Reading a minibinder interface on a VapC toxin

A methionine at the end of a helix, just before a glycine-led loop, marks the binding site on this target, a VapC family toxin from an Oscillospiraceae type II toxin-antitoxin system. Every structure and binding effect described here is computed, not measured.

Target: MKKVVFDTNVILNAAMGRDGSEMAQQLIQSVVDGEIAGTVTANSITDIHYIVKKRAGDEKARMVVYNVLALFDIAPVDGDACSMALNTDMSDYEDAVLAVCAAREGADYIATNDEGLIKAKGSPVTALRPGDVMKAIVDR

Starting binder, a 73-residue minibinder: RTREAKERAFINLFLIQLAFDEDASEEEKERGRRLVERIAARGPTDEDMEAFRKMYKMSIEEKIAALEKLLAQ

In silico complex, binder last:
Amino acid sequence: MKKVVFDTNVILNAAMGRDGSEMAQQLIQSVVDGEIAGTVTANSITDIHYIVKKRAGDEKARMVVYNVLALFDIAPVDGDACSMALNTDMSDYEDAVLAVCAAREGADYIATNDEGLIKAKGSPVTALRPGDVMKAIVDR
Amino acid sequence: RTREAKERAFINLFLIQLAFDEDASEEEKERGRRLVERIAARGPTDEDMEAFRKMYKMSIEEKIAALEKLLAQ
């Protein structure tokens, strides 16, 4: 079974219903169906709460977080992850922490809409858009 | 976590998405919410789950019509 780490922006795209969210929602449906193992890092959870709270208030932020915790495994972010991220060649430290945590979880892919992460050099885990992750899990 | 718990969580995320519709009135959002809850209460089918996923781009009026169609089946 493939393992996918979901970046903050994919979760928010799905939860907020923005244009192009169908692929994010389809990929999350694969987690619901048990076709893939879905994981979110602990720091992404706090980011999700912050962003939703800023836009729609605390009650909605708590509802989104509650349901993300029900759908996904949560990857820890600890001092070793922070240190390992400094040793990557990745230019964006936050992306490096995500990628290192994904590698420790044995993730096959990171699902993201962030062009910088998709094109990043030195990432230990392949980052793809949700639609490209869907294609990759079918081919494997 | 059970398949049923994951399905409920996905439906809850769809309900949150519905609440974010800036072009819909509060009455339309509440009607949409009630229709979704009725589908969830009867036990959502795979067809229902696929339909929710495709509704994100619909207007609130189109969503309500689609939800009513699912309930009529």

Each trial alters the parent sequence, meaning the best binder so far. Swapped residues belong to the binder, and the residues they touch belong to the target.

1. Q: In helix 1, Ala9 rests on target Asn67 and Leu71; in helix 3, Arg53 meets Gln25 and Gln26. Ala9 to Met with Arg53 to Tyr: keep or toss? A: Toss; predicted binding worsens greatly. No reliable bound arrangement emerges. Methionine may crowd a close fit, but either swap could be responsible.

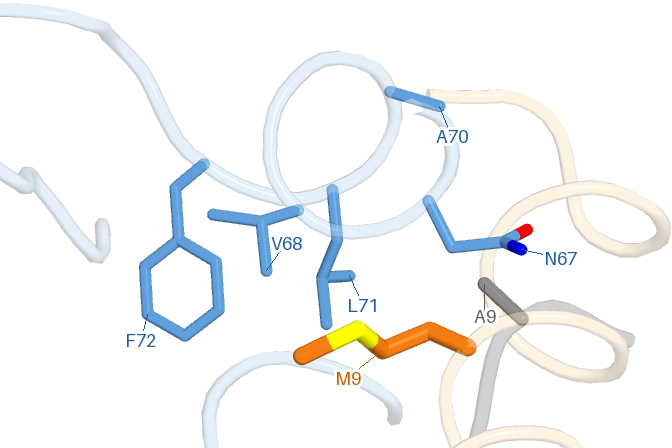
Ala9 to Met near target Asn67, Ala70 and Leu71, with the old side chain gray, the new one orange and target residues blue. Each close-up shows one of several predicted models, with close polar atoms joined by dashes; the discussion ignores those that don't recur across predictions.

2. Q: In helix 1, Leu13 contacts target Val64, Asn67 and Leu71, while Gln17 touches Gly17 and bonds backbone to backbone with Ala15. Would Leu13 to Gln with Gln17 to Arg weaken the binder? A: Yes, it is predicted to be weaker. Gln13 hydrogen-bonds to Asn67 and Arg17 to the Ala15 and Gly17 backbones, but the binder shifts. Losing leucine's nonpolar contacts may outweigh the new bonds.

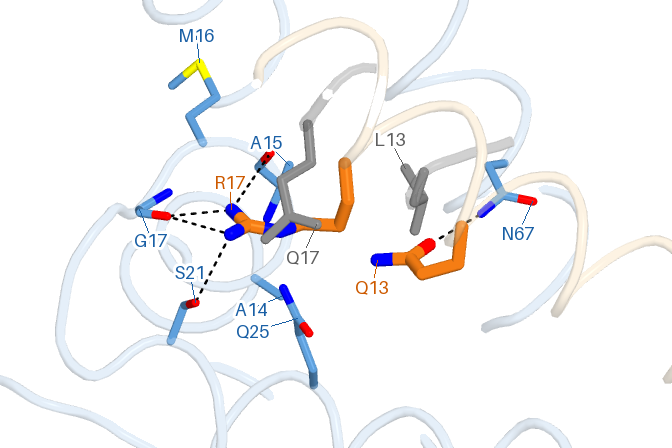
Leu13 to Gln and Gln17 to Arg near target Ala15, Gly17 and Asn67.

3. Q: Phe20, in helix 1, covers target Met16, Arg55 and Ala56, and Gln17 adjoins Ala15 and Gly17. With Gln17 to Arg and Phe20 to Leu, should we expect improvement? A: No, expect no meaningful change. Arg17 bonds to the Ala14 backbone, and Leu20 retains Met16 and Ala56. Arginine's apparent tolerance here casts suspicion on Gln13 in trial 2, without proving it.

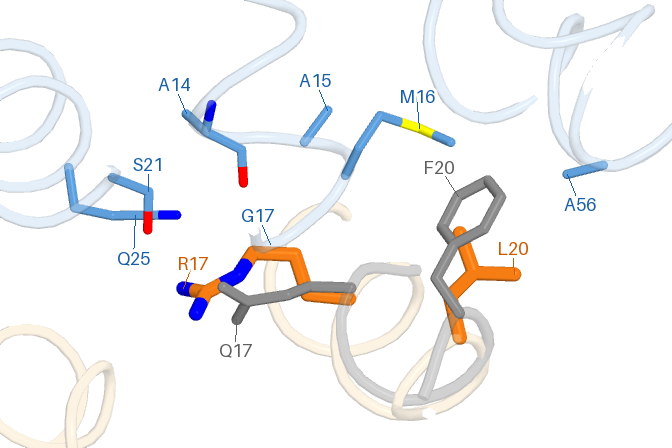
Gln17 to Arg and Phe20 to Leu near target Ala14, Met16 and Ala56.

4. Q: Gln17 lies against target Ala15 and Gly17. What is the predicted effect of Gln17 to Leu? A: Negative, strongly so. The model finds no convincing placement. A branched, nonpolar side chain probably suits this stretch of polar backbone poorly.

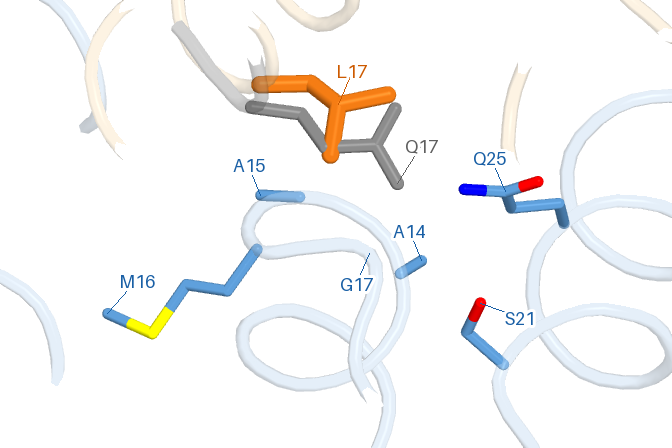
Gln17 to Leu near target Ala15, Gly17 and Gln25.

5. Q: Gln17 again meets target Ala15 and Gly17, while nearby Ala19 only grazes Lys60. Gln17 to Lys with Ala19 to Ser: keep or toss? A: Keep; predicted binding improves greatly, and both swaps enter the parent sequence. Lys17 preserves the backbone bond and adds packing against Ala15. Ser19 hydrogen-bonds to Lys60, which binder Phe20 now touches too. Lysine's flexible stem and serine's hydroxyl may each help.

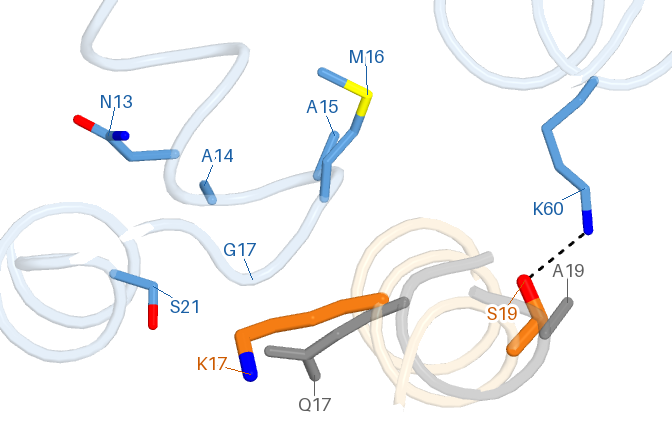
Gln17 to Lys and Ala19 to Ser near target Ala15, Gly17 and Lys60.

6. Q: In helix 3, Phe52 brushes target Gln29 and Lys57 brushes target Glu22. Do Phe52 to Tyr and Lys57 to Arg make a weaker binder? A: Yes, much weaker in the prediction. Arg57 forms a salt bridge with target Glu22, but Tyr52 finds no lasting partner and binder Phe20 leaves Lys60. These changes hardly explain so large a decline.

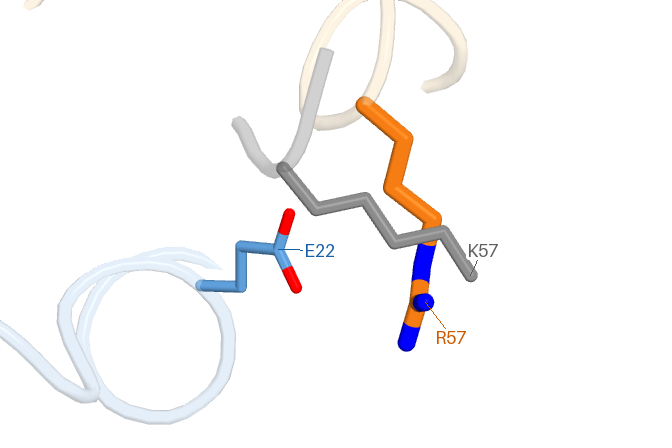
Lys57 to Arg beside target Glu22.

7. Q: Gly32, in helix 2, has no consistent target contact. With Gly32 to Tyr, should we expect improvement? A: No, expect a decline. Tyrosine makes no consistent contact either, though the binder's contacts with target Gln25 rearrange. The ring may disturb the binder's own packing; the interface offers no clear explanation.

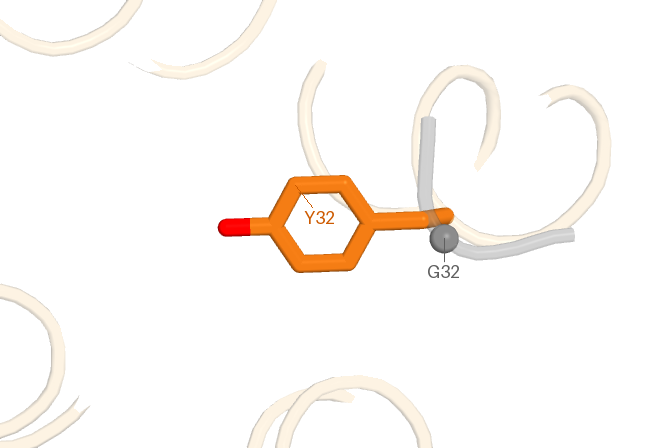
Gly32 to Tyr, with no target residue close enough to draw.

8. Q: Lys57 lightly contacts target Glu22. What is the predicted effect of Lys57 to Arg alone? A: Neutral, so the parent sequence stays. The salt bridge forms again, but perhaps competition with water cancels its benefit. This points to Tyr52, alone or in combination, as the problem in trial 6.

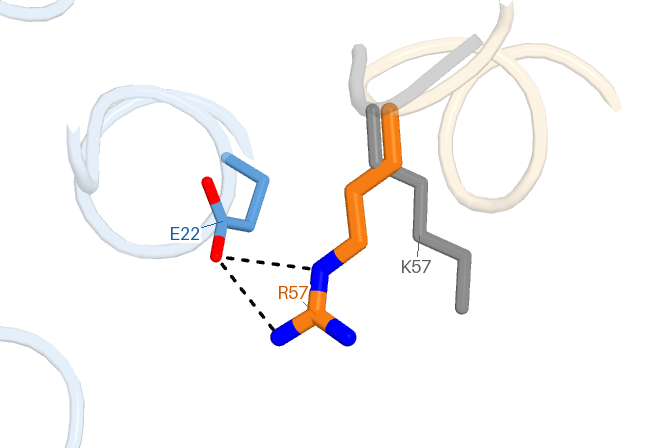
Lys57 to Arg next to target Glu22.

9. Q: In helix 1, Lys6 lies across target Val32 and Leu71, and Ala9 against Asn67 and Leu71. Lys6 to Ile with Ala9 to Gly: keep or toss? A: Toss; predicted binding falls sharply. Ile6 retains only Val32, Gly9 scarcely reaches the target, and binder Arg3 loses its salt bridge to Asp33. Shorter side chains probably leave Leu71 uncovered, and glycine may loosen the helix.

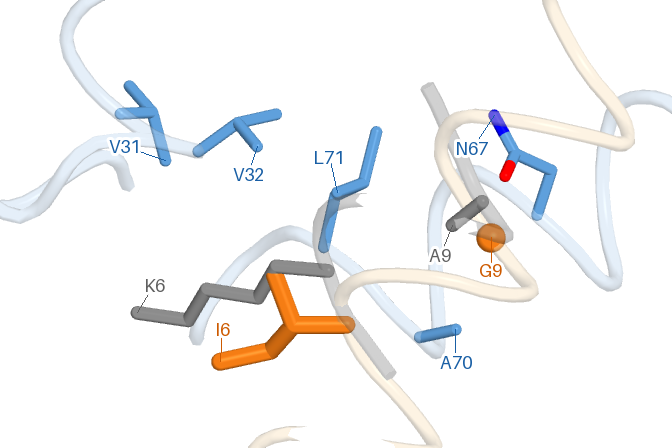
Lys6 to Ile and Ala9 to Gly near target Val32, Asn67 and Leu71.

10. Q: Tyr56, in helix 3, leans on target Glu22 and Gln25. Does Tyr56 to Ala weaken the binder? A: Not weaker; it is predicted to be much stronger, and joins the parent sequence. Ala56 still touches target Glu22. Target Gln25 gains packing from binder Phe14 and hydrogen bonds with Lys17 and the Phe52 backbone. Removing the ring seems to let these neighbors close in.

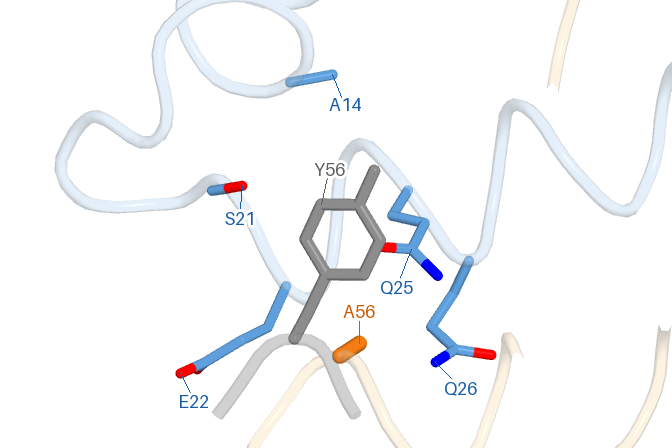
Tyr56 to Ala near target Glu22, Gln25 and Gln26.

11. Q: Glu7, in helix 1, touches target Val32, and Lys17 engages Ala15, Gly17 and Gln25. With Glu7 to Asp and Lys17 to Leu, should we expect improvement? A: No, expect a steep decline. No dependable complex is modelled. Leucine cannot replace the bond to Gln25 and also fared badly in trial 4, though Asp7 may contribute.

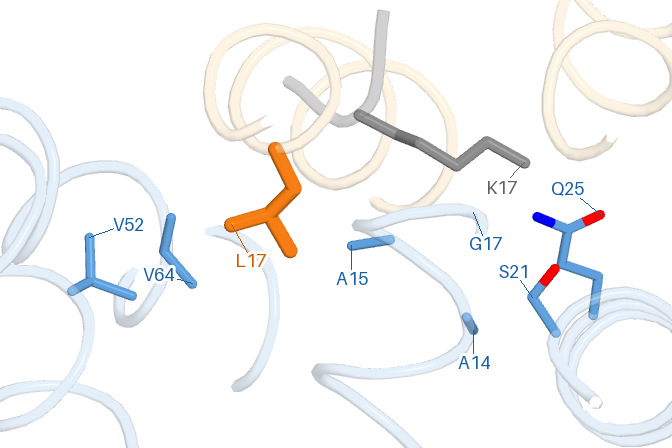
Lys17 to Leu near target Ala15, Gly17 and Gln25.

12. Q: Ala9 now nestles against target Asn67, Ala70 and Leu71. What is the predicted effect of Ala9 to Asn? A: Strongly negative. Asn9 lacks the Ala70 contact, and binder Phe14 and Lys17 both release Gln25. Given the methionine and glycine variants too, a single methyl group seems to fit best.

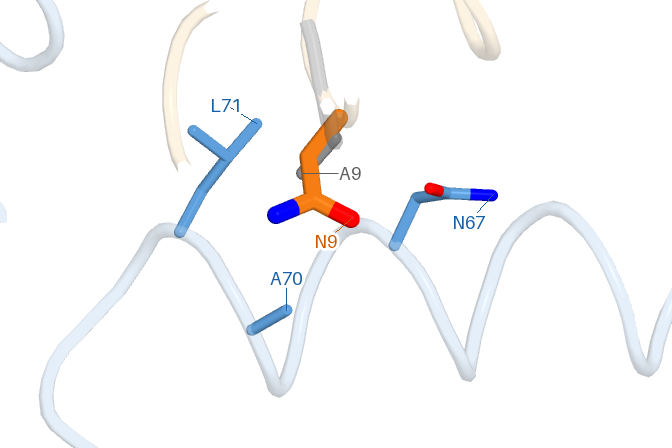
Ala9 to Asn near target Asn67, Ala70 and Leu71.

13. Q: Phe20 sits among target Met16, Arg55, Ala56 and Lys60. Phe20 to Asp: keep or toss? A: Toss; predicted binding is far worse. Asp20 forms salt bridges with Arg55 and Lys60 but loses Ala56, while binder Lys17 loses its bonds to Ala15 and Gln25. Charge pairing apparently cannot replace nonpolar cover here.

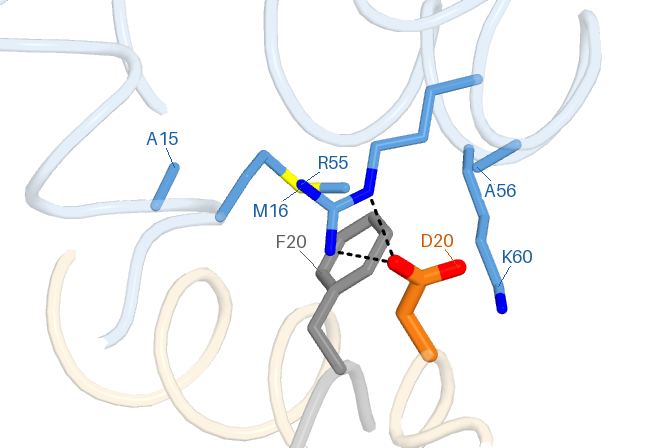
Phe20 to Asp near target Met16, Arg55 and Lys60.

14. Q: Phe20 occupies that same patch around target Met16. Would Phe20 to Trp weaken the binder? A: Yes, greatly, by prediction. Trp20 reaches Val52 but gives up Arg55 and Lys60, and binder Lys17 loses its backbone bond to Ala15. Since leucine was tolerated alongside Arg17, the double ring is probably too bulky.

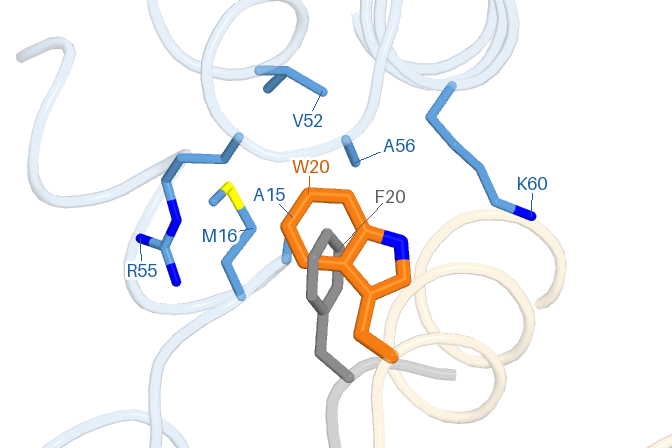
Phe20 to Trp near target Met16, Val52 and Ala56.

15. Q: In helix 1, Phe10 contacts target Gln25, Gln29 and Val32, and Ile16 contacts Lys60, Met63 and Val64. With Phe10 to Arg and Ile16 to Leu, should we expect improvement? A: No, expect a large decline. The binder's placement becomes uncertain. Trading a ring for a charge is the more drastic change, but neither swap is isolated.

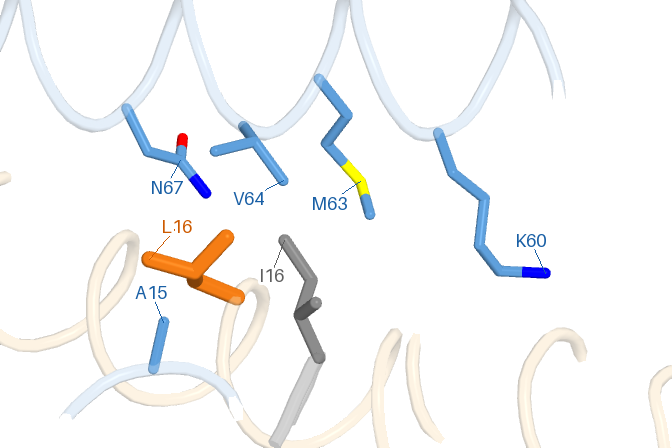
Ile16 to Leu near target Lys60, Met63 and Val64.

16. Q: Lys17 bonds with target Ala15 and Gln25 and touches Gly17. What is the predicted effect of Lys17 to Phe? A: Strongly negative. Phe17 settles against Ala15, Met16 and Val64 without either bond, and binder Phe10 leaves Gln25 and Gln29. As with leucine, greater hydrophobicity seems a poor trade for a flexible, polar-tipped chain.

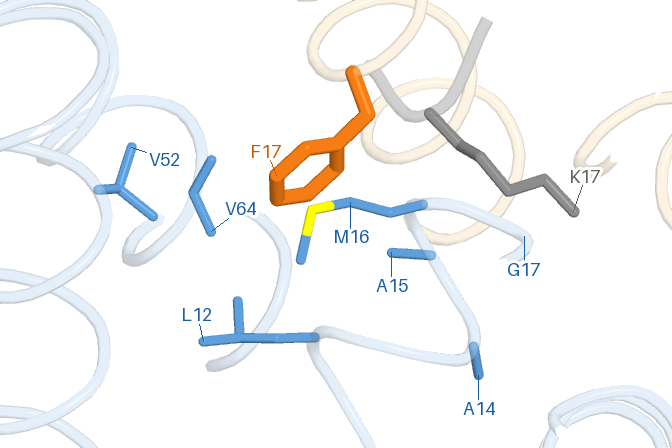
Lys17 to Phe near target Ala15, Met16 and Val64.

17. Q: Arg3, in helix 1, pairs with target Asp33, and the Phe52 backbone bonds to Gln25. Arg3 to Ser with Phe52 to Met: keep or toss? A: Toss; predicted binding drops steeply, with no trustworthy bound structure. Serine cannot form the salt bridge, and methionine may support helix 3 less well; their shares are unknown.

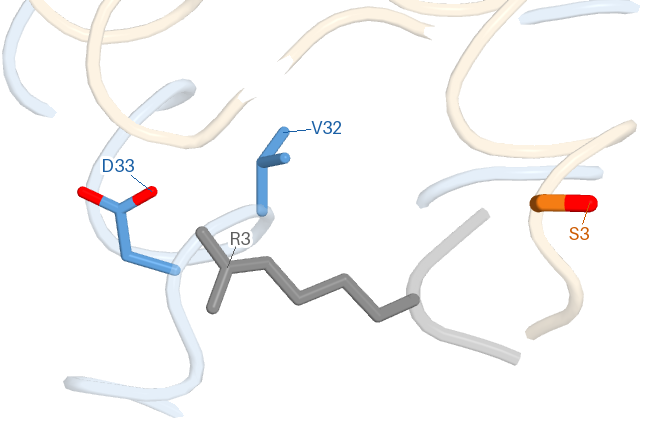
Arg3 to Ser near target Val32 and Asp33, with the variant laid onto the earlier design's pose.

The best design comes from trial 10 and carries Gln17 to Lys, Ala19 to Ser and Tyr56 to Ala. Its interface is modelled with confidence, and its predicted binding is far better than the starting binder's.

Final binder: RTREAKERAFINLFLIKLSFDEDASEEEKERGRRLVERIAARGPTDEDMEAFRKMAKMSIEEKIAALEKLLAQ

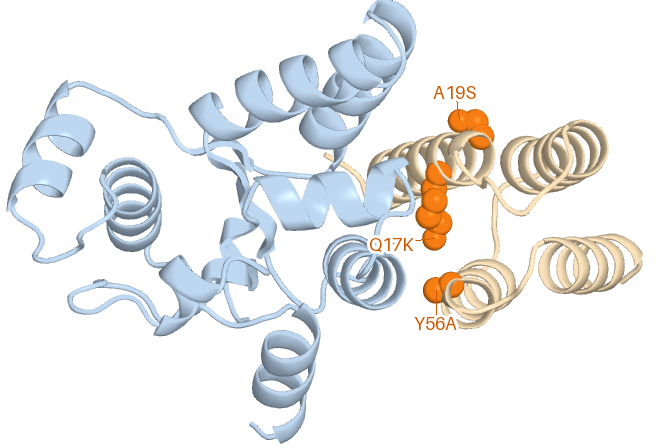
The whole final complex, with the target pale blue, the binder pale orange and side chains that differ from the start as orange spheres.

For this target, the predictions favor a binder whose first helix carries most of the interface. They favor alanine at binder position 9 against target Leu71, a mid-sized nonpolar residue at 20 over Met16, and a long, polar-tipped residue at 17 beside Ala15. The best version pairs Lys17 with Ser19, which bonds to target Lys60. In helix 3, a small residue at 56 appears to let the binder gather around target Gln25.

Binder Arg3, Lys6, Phe10, Leu13, Ile16 and Phe52 look worth retaining, though each was changed only in a pair. The predictions disfavor leucine or phenylalanine at 17, aspartate or tryptophan at 20, asparagine at 9 and tyrosine at 32, and an extra salt bridge alone brings no expected gain.